Variants of an antibody Fv designed against a bacteriophage protein

Target, a bacteriophage protein from Pseudomonadota (possibly a single domain): MAELVRSKTISLVKPIAHDASKTTYEVVELSEPTLLQVQQFYDEQTKSGSLSGMGLLIALVSGVPREAIKKMAFTDYKACEVYMMRFLAYSPTGDDGAK

Starting Fv: VH: EVQLVESGGGLVQPGGSLRLSCAASGFTFSRYWMNWVRQAPGKGLEWVGEILSEGSDYTTHYAESVKGRFTISRDDSKNSLYLQMNSLKTEDTAVYYCARADIKIISAPDPYDLEHPWGQGTTVTVSS VL: DIVMTQTPLSLSVTPGQPASISCKSSQSVVYDNKYIFLNWVLQKPGQSPQRLIYEASKRQSGVPDRFSGSGSGTDFTLKISRVEAEDVGVYYCMQDFGHTTFGQGTKLEIK

Predicted structure:
Amino acid sequence: MAELVRSKTISLVKPIAHDASKTTYEVVELSEPTLLQVQQFYDEQTKSGSLSGMGLLIALVSGVPREAIKKMAFTDYKACEVYMMRFLAYSPTGDDGAK
Amino acid sequence: EVQLVESGGGLVQPGGSLRLSCAASGFTFSRYWMNWVRQAPGKGLEWVGEILSEGSDYTTHYAESVKGRFTISRDDSKNSLYLQMNSLKTEDTAVYYCARADIKIISAPDPYDLEHPWGQGTTVTVSS
Amino acid sequence: DIVMTQTPLSLSVTPGQPASISCKSSQSVVYDNKYIFLNWVLQKPGQSPQRLIYEASKRQSGVPDRFSGSGSGTDFTLKISRVEAEDVGVYYCMQDFGHTTFGQGTKLEIK
């Protein structure tokens, strides 16, 4: 099983902002989600769809406000999604995907 | 060194127009929100308006006293901020400062966000 | 617009003595109970303004620790524990919660 890096900084091609806190993000620092954050992801995915669920997960692990995450260029979003999916698809044995 | 240098001030008659420039150096200009602030002779500081960065879609805001007469713009490729002043009034007489807005920029590596620079100012005199 | 009211408008202080300036806003300048959009700016004679304090209480880099800010909501205070000759100038409180507005200024002089 390839070792999963437990945090990663994603550089954004297009900056995003949360105007109310006067903060601009040029990077999103992602980390391994907690069990609670994964539950919130699945609940939101069921309620509002896969884009909304993953947007919420990115916000939760990064601390970036959800309003700013919604402004991400889609290719920046996909870079975050690809990394986060490695945790959601993680298997300790690599083989228990008898799927 | 972070620097802001205003230019374009001068004497103009009421009803006239003037364009101020602010040249930025020593930092990544395109990352920051920018303000125009003025100070009439013997008076306090008065905010004129702002222009935001790309992350905020370059939105502008203006003080009521100048709305409709003044226009703020920027050219990130030239590290320049502009103030177009039309329909000038005698009460627009002031020293005009450009200032980098107080915003947080989350980036890697460490940002320059501890500075809050103001220019030296350029004088606009509106009189007959 | 949020009105910022400073008191006093003028101070005359013996060197080495403390000084205190009050700033009151017409409405809260705190966003989400976390973000405090209150700053203190000094304009020394013949100079451009420079920021001393941000987020009500945080000193700008290079500002001596004799300067301190406090407060929350609508009531804010700038204190100088021991005034020095270099501290002369006009002190402004400034909010950027809404459209940026400034207090009237407090002129600090040495006796």

The site spanned target residues Lys14 to Val27, with Lys71 nearby. Two strand segments, Ile16 to His18 and Lys22 to Tyr25, flanked a helical turn. CDR-H3 paired backbone to backbone with the second segment, and both antibody chains surrounded Lys22.

Antibody residues carry the prefix H: (heavy) or L: (light), and unprefixed residues belong to the target. Numbering is sequential along each chain. All structures and binding effects, however plausible, were computed rather than measured. Each design was made from, and compared with, the best design so far, termed the reference.

Design 1. The swap H:p.Trp33Phe reduced a CDR-H1 ring system that lay against Asp19 and Lys22. The variant was predicted to be affinity-lowering. Phenylalanine only grazed Asp19, L:Asp96 stopped packing against Lys22, and H:Ile106 lost its backbone bond to Val27, although H:Ser107 gained a hydrogen bond to Glu26. The larger indole probably filled this space better.

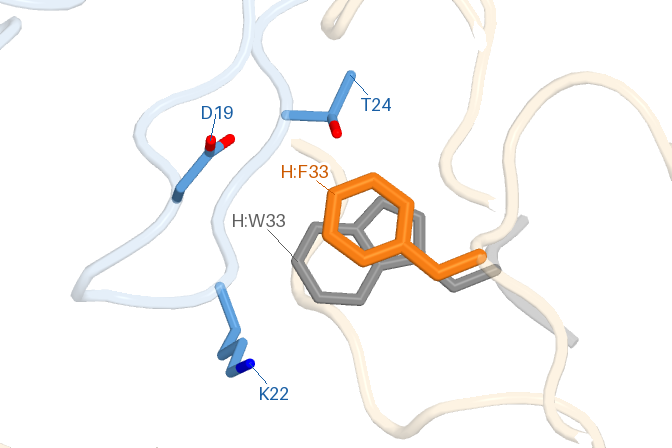
H:p.Trp33Phe, with the old side chain in gray, the new one in orange, and target Asp19, Lys22 and Thr24 in blue. Throughout, dashed lines are the polar contacts of just the one model drawn; only those that persist from model to model count as bonds in the text.

Design 2. H:p.Trp33Phe, beside Asp19 and Lys22, was combined with H:p.Ile105Val, which shortened a CDR-H3 side chain resting on Glu26. Computed affinity was lower than for the reference. Here phenylalanine contacted Ala17, Asp19 and Lys22, valine still met Glu26, and H:Ser56 bonded to Lys71. However, H:Lys104 lost its packing with Thr23, and the Val27 bond was again absent. Even when well seated, phenylalanine may not have replaced the indole adequately.

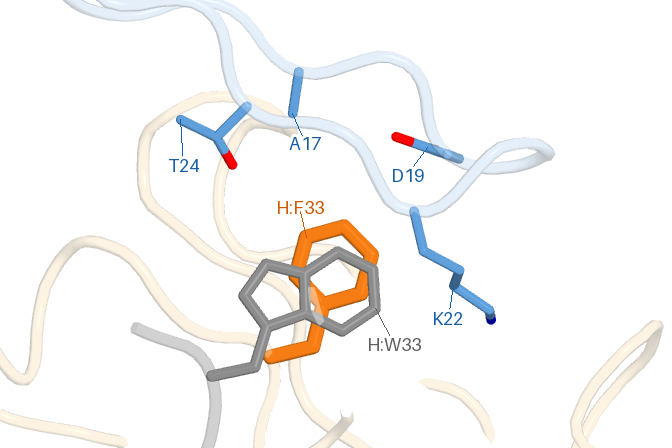
H:p.Trp33Phe with target Ala17, Asp19, Lys22 and Thr24.

Design 3. H:p.Arg31His replaced the CDR-H1 arginine that formed a salt bridge with Glu26, and L:p.Tyr35Gly removed a CDR-L1 ring lying on Ser21. Binding was expected to decrease sharply. No reliable pose emerged. Losing both a charge pair and an aromatic surface was a plausible cause, but their effects could not be separated.

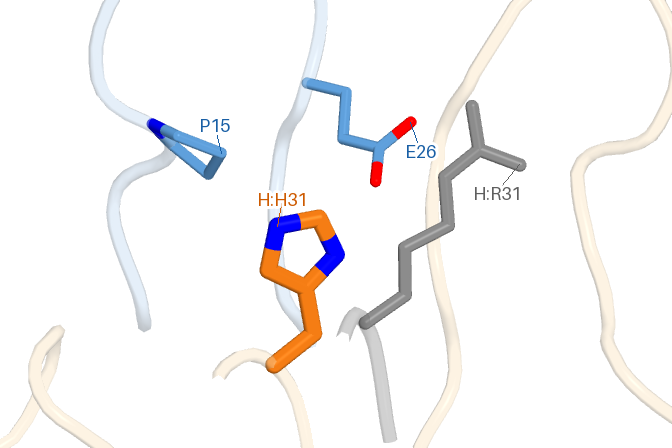
H:p.Arg31His with target Pro15 and Glu26.

Design 4. L:p.Phe97Arg changed a CDR-L3 residue that had no persistent target contact. Taken on its own, the swap appeared to favor binding in the model, and this design became the reference. Arginine merely brushed Lys22, while H:Ser107 gained a hydrogen bond to Glu26 and L:Asp96 ceased packing against Lys22. These small shifts did not clearly explain the gain.

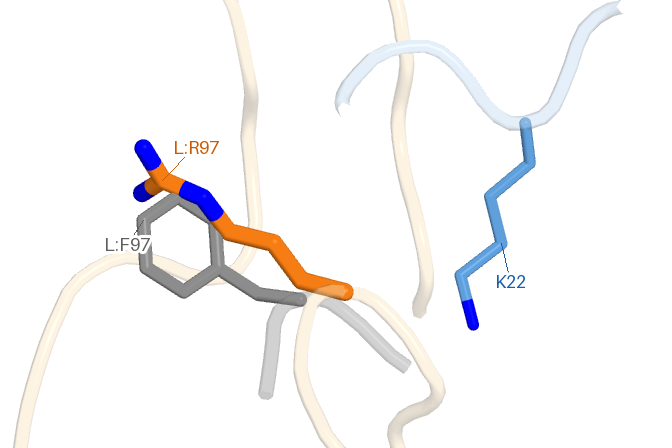
L:p.Phe97Arg with target Lys22.

Design 5. H:p.Gly55Asp added a side chain where CDR-H2 skimmed Pro15, Ile16, Ala17 and Lys71, and H:p.Ile105Ser replaced the isoleucine against Glu26. The affinity prediction was a steep decline from the reference. The Fv could not be placed with confidence. Aspartate may have crowded the closely approaching target strand, and serine offered little surface for packing.

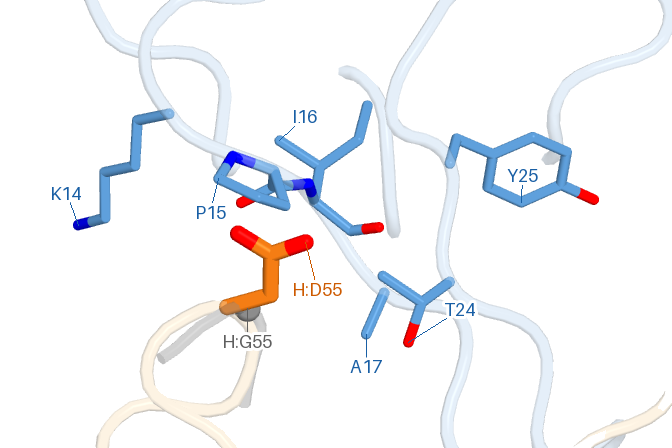
H:p.Gly55Asp laid onto the reference pose, with target Lys14 to Ala17, Thr24 and Tyr25.

Design 6. H:p.Asp57Glu lengthened the CDR-H2 salt-bridge partner of Lys14, and L:p.Tyr35Arg replaced the ring on Ser21. The variant was predicted to be affinity-preserving and was not carried forward. Arginine hydrogen-bonded to Thr23 and the Ser21 backbone, whereas glutamate made no lasting contact. Packing of H:Glu54 with Lys14 and of L:Tyr31 with His18 also lapsed, so gains and losses may have cancelled.

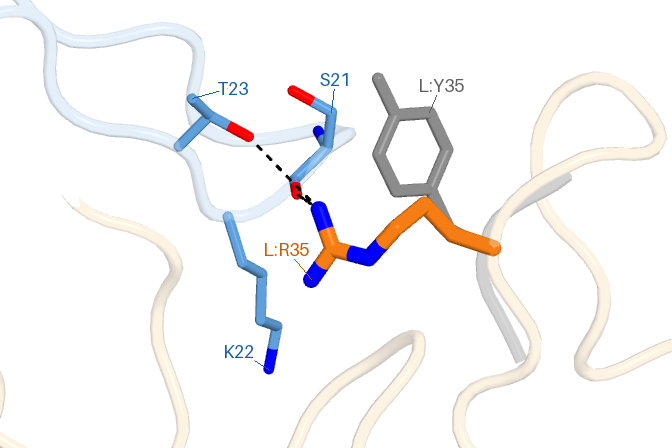
L:p.Tyr35Arg with target Ser21, Lys22 and Thr23.

Design 7. H:p.Arg31Gln neutralized the partner of Glu26, and L:p.Tyr31Pro replaced a CDR-L1 ring covering His18, Ala20 and Ser21. Modelled affinity was far lower than for the reference, and no dependable pose was obtained. Glutamine could not form a salt bridge, and proline may have both uncovered the helical turn and distorted CDR-L1.

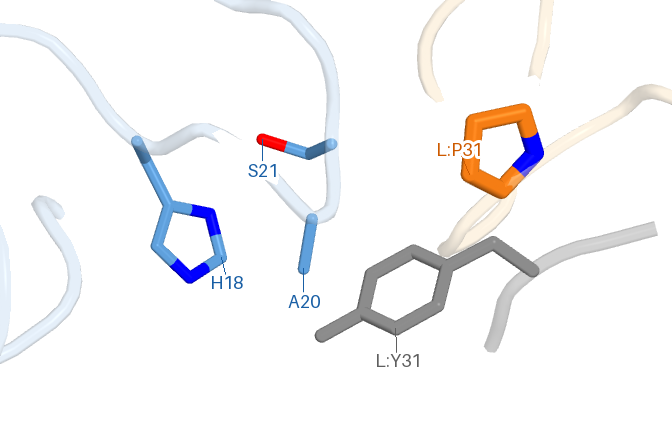
L:p.Tyr31Pro with target His18, Ala20 and Ser21.

Design 8. H:p.Arg31Gly alone removed the side chain paired with Glu26. Binding was expected to decrease. Glycine made only marginal contact with Thr24, H:Ser107 lost its bond to Glu26, and H:Glu54 and H:Asp57 lost their interactions with Lys14. This suggested that the arginine supplied a useful charge and helped seat the neighboring loops.

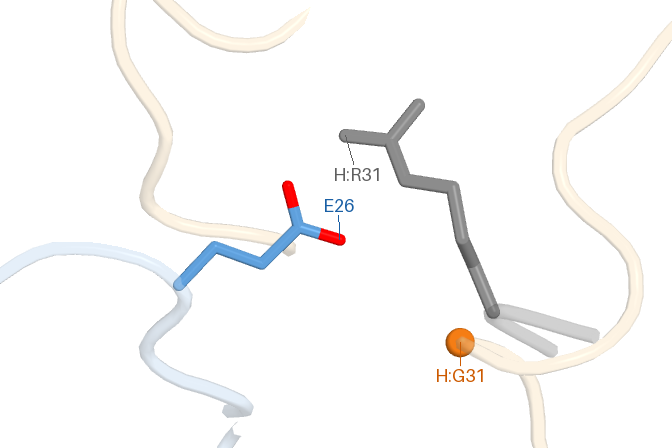
H:p.Arg31Gly with target Glu26.

Design 9. H:p.Ile106Leu altered a CDR-H3 residue that packed against Thr23 and Tyr25 and shared backbone hydrogen bonds with Thr24 and Glu26. By itself, the swap appeared to strongly disfavor binding in the model. Leucine kept all these contacts, and only the H:Ser107 bond to Glu26 disappeared, which hardly explained so large an effect. The β-branched isoleucine may have better supported the extended backbone needed for strand pairing.

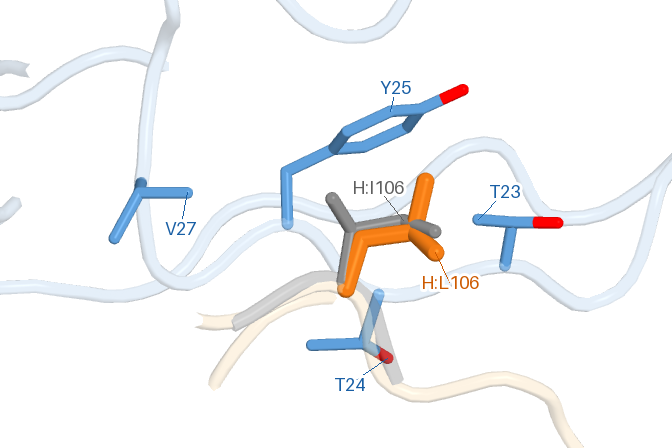
H:p.Ile106Leu with target Thr23, Thr24, Tyr25 and Val27.

Design 10. H:p.Ser53Tyr enlarged a CDR-H2 residue that just reached Thr24. Predicted affinity showed a decline from the reference. Tyrosine packed against Thr24, but H:Glu54 no longer rested on Lys14. The added bulk may have displaced the loop enough to outweigh the new contact.

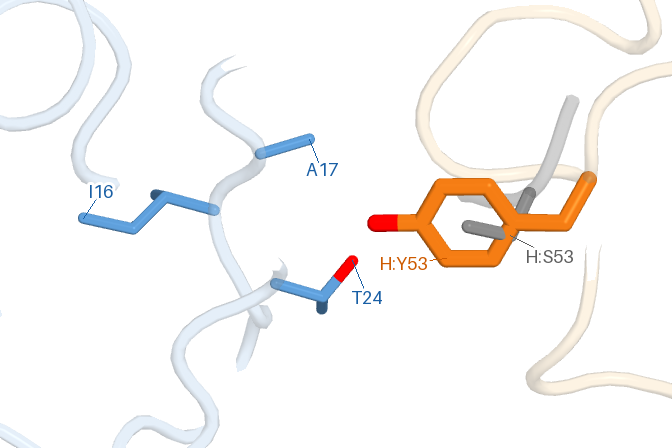
H:p.Ser53Tyr with target Ile16, Ala17 and Thr24.

Design 11. In CDR-H3, H:p.Asp102Thr changed a residue at the fringe of Lys22, and H:p.Tyr112Asp changed one with no stable target contact. The variant was predicted to be affinity-enhancing and became the reference, retaining L:Arg97. Contacts were unchanged and offered no explanation. An effect on loop conformation was possible, but neither swap could be credited individually.

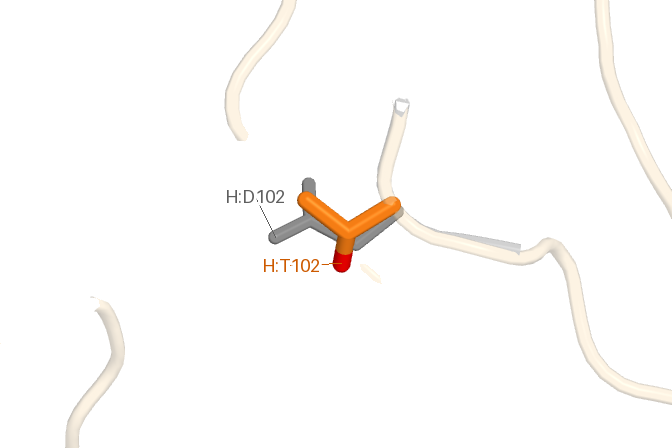
H:p.Asp102Thr, with no target residue near enough to be drawn.

Design 12. In CDR-L3, L:p.Asp96Tyr replaced a residue whose backbone bonded to Lys22, and L:p.Gly98Thr replaced one that lightly touched the same lysine. Computed affinity was higher, and both swaps joined the reference. Tyrosine kept the bond and also packed against Lys22, L:Arg97 gained a backbone bond to it, and threonine had no consistent contact. An aromatic ring suits the long aliphatic stem of lysine, so closer enclosure of Lys22 was a likely reason, although the swaps were not tested apart.

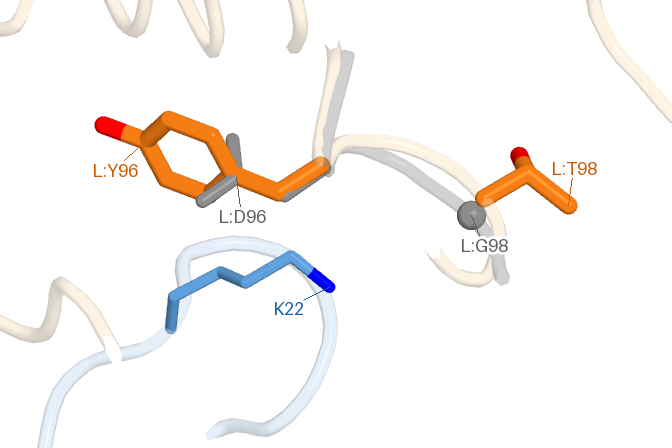
L:p.Asp96Tyr and L:p.Gly98Thr with target Lys22.

Design 13. L:p.Arg97Gln removed the charge from a residue now bonded through its backbone to Lys22. Binding was expected to stay level with the reference, which was retained. Glutamine made the same bond, suggesting that a positive charge was unnecessary here.

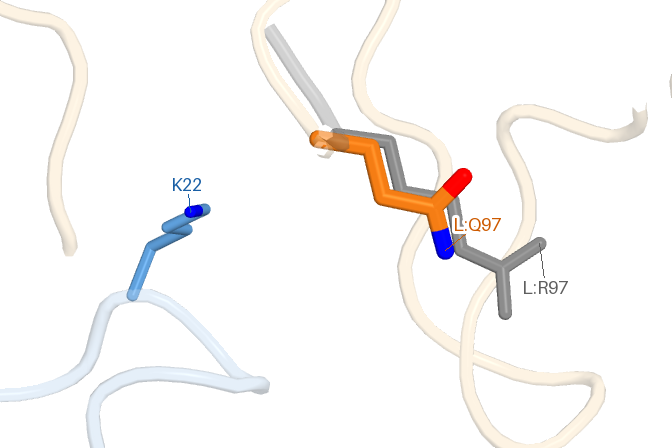
L:p.Arg97Gln with target Lys22.

Design 14. H:p.Trp33Asn replaced the indole on Asp19 and Lys22, and H:p.Lys104Gln altered a CDR-H3 residue paired with the backbone of Lys22 and Thr24. Taken together, the swaps appeared to strongly disfavor binding in the model. Glutamine preserved the pairing and added packing with Thr23, whereas asparagine made no sustained contact. Loss of the indole was the likelier cause, in line with design 1.

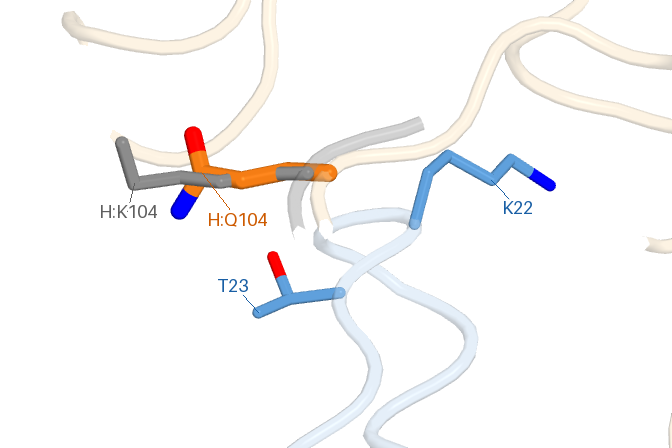
H:p.Lys104Gln with target Lys22 and Thr23.

Design 15. H:p.Ser56His enlarged the CDR-H2 residue hydrogen-bonded to Asp19, and H:p.Ile105His replaced the isoleucine on Glu26. The affinity prediction was a large decline. H:His56 kept the bond and packed against Ala17 and Asp19, while H:His105 lay on Thr24 instead of Glu26. H:Ile106 gained contacts with Thr23 and Val27, but H:Glu54 lost its packing with Lys14. The contacts did not readily explain the decline, though burying either polar ring may have been costly.

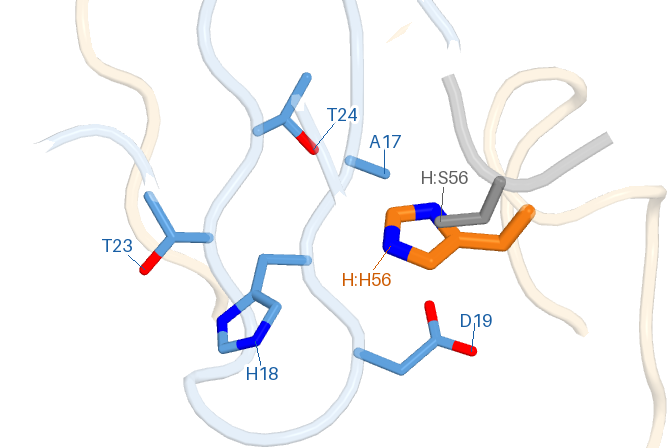
H:p.Ser56His with target Ala17, His18, Asp19, Thr23 and Thr24.

Design 16. H:p.Arg31Leu replaced the salt-bridge partner of Glu26, and H:p.Ser56Gly removed the hydroxyl bonded to Asp19. Modelled affinity was much lower than for the reference. Leucine lay against Pro15 and Glu26, and glycine only skirted Ala17 and Lys71. H:Trp33 gained contacts with Ala17 and Thr24, as did H:Ile106 with Thr23, while L:Tyr31 left His18. The new contacts apparently could not replace the lost polar interactions.

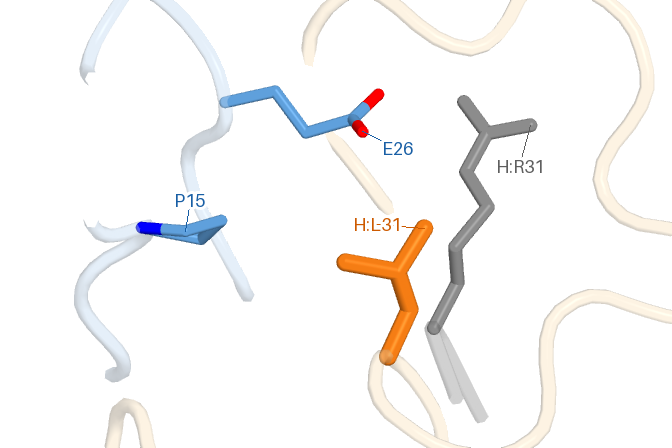
H:p.Arg31Leu with target Pro15 and Glu26.

Design 12 was the best overall and was predicted to bind far better than the starting Fv, with a confidently modelled interface. It carried H:p.Asp102Thr, H:p.Tyr112Asp, L:p.Asp96Tyr, L:p.Phe97Arg and L:p.Gly98Thr.

Final Fv: VH: EVQLVESGGGLVQPGGSLRLSCAASGFTFSRYWMNWVRQAPGKGLEWVGEILSEGSDYTTHYAESVKGRFTISRDDSKNSLYLQMNSLKTEDTAVYYCARATIKIISAPDPDDLEHPWGQGTTVTVSS VL: DIVMTQTPLSLSVTPGQPASISCKSSQSVVYDNKYIFLNWVLQKPGQSPQRLIYEASKRQSGVPDRFSGSGSGTDFTLKISRVEAEDVGVYYCMQYRTHTTFGQGTKLEIK

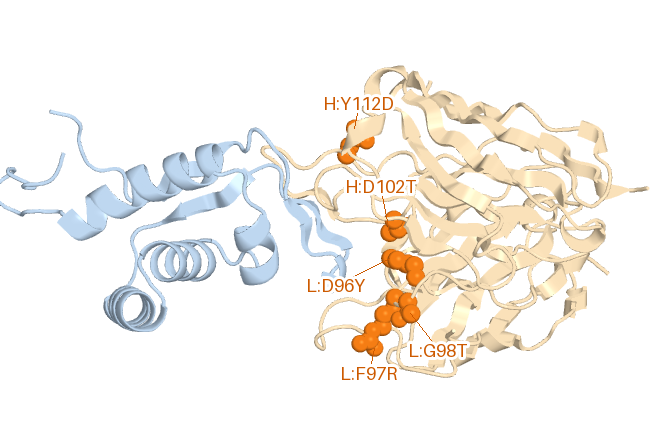
The final complex, with the target in pale blue, the Fv in pale orange, and side chains differing from the start as orange spheres.

Overall, the predictions favored an extended CDR-H3 in which H:Lys104 and H:Ile106 paired with the backbone of Lys22, Thr24 and Glu26, with isoleucine preferred to leucine against Tyr25. Around Lys22 they favored large aromatic and aliphatic side chains: H:Trp33, H:Ile103, L:Phe37 and L:Tyr96, the last introduced together with L:Thr98. Glu26 was best served by the positive charge of H:Arg31, alongside H:Ile105 and H:Ser107. The best design also kept small residues at H:53, H:55 and H:56, where glycine bonded to the Ala17 backbone and H:Ser56 to Asp19, and kept L:Tyr31 over the helical turn. Either arginine or glutamine suited L:97, and the H:Thr102 and H:Asp112 pair helped without adding contacts.

The predictions disfavored shrinking H:Trp33, removing H:Arg31, changing the branching of H:Ile106 and adding bulk at H:53. Swaps at H:55, H:56, H:105 and L:31 also fared poorly, though they were tested only in pairs. Additional contacts alone were not a reliable sign of higher predicted affinity.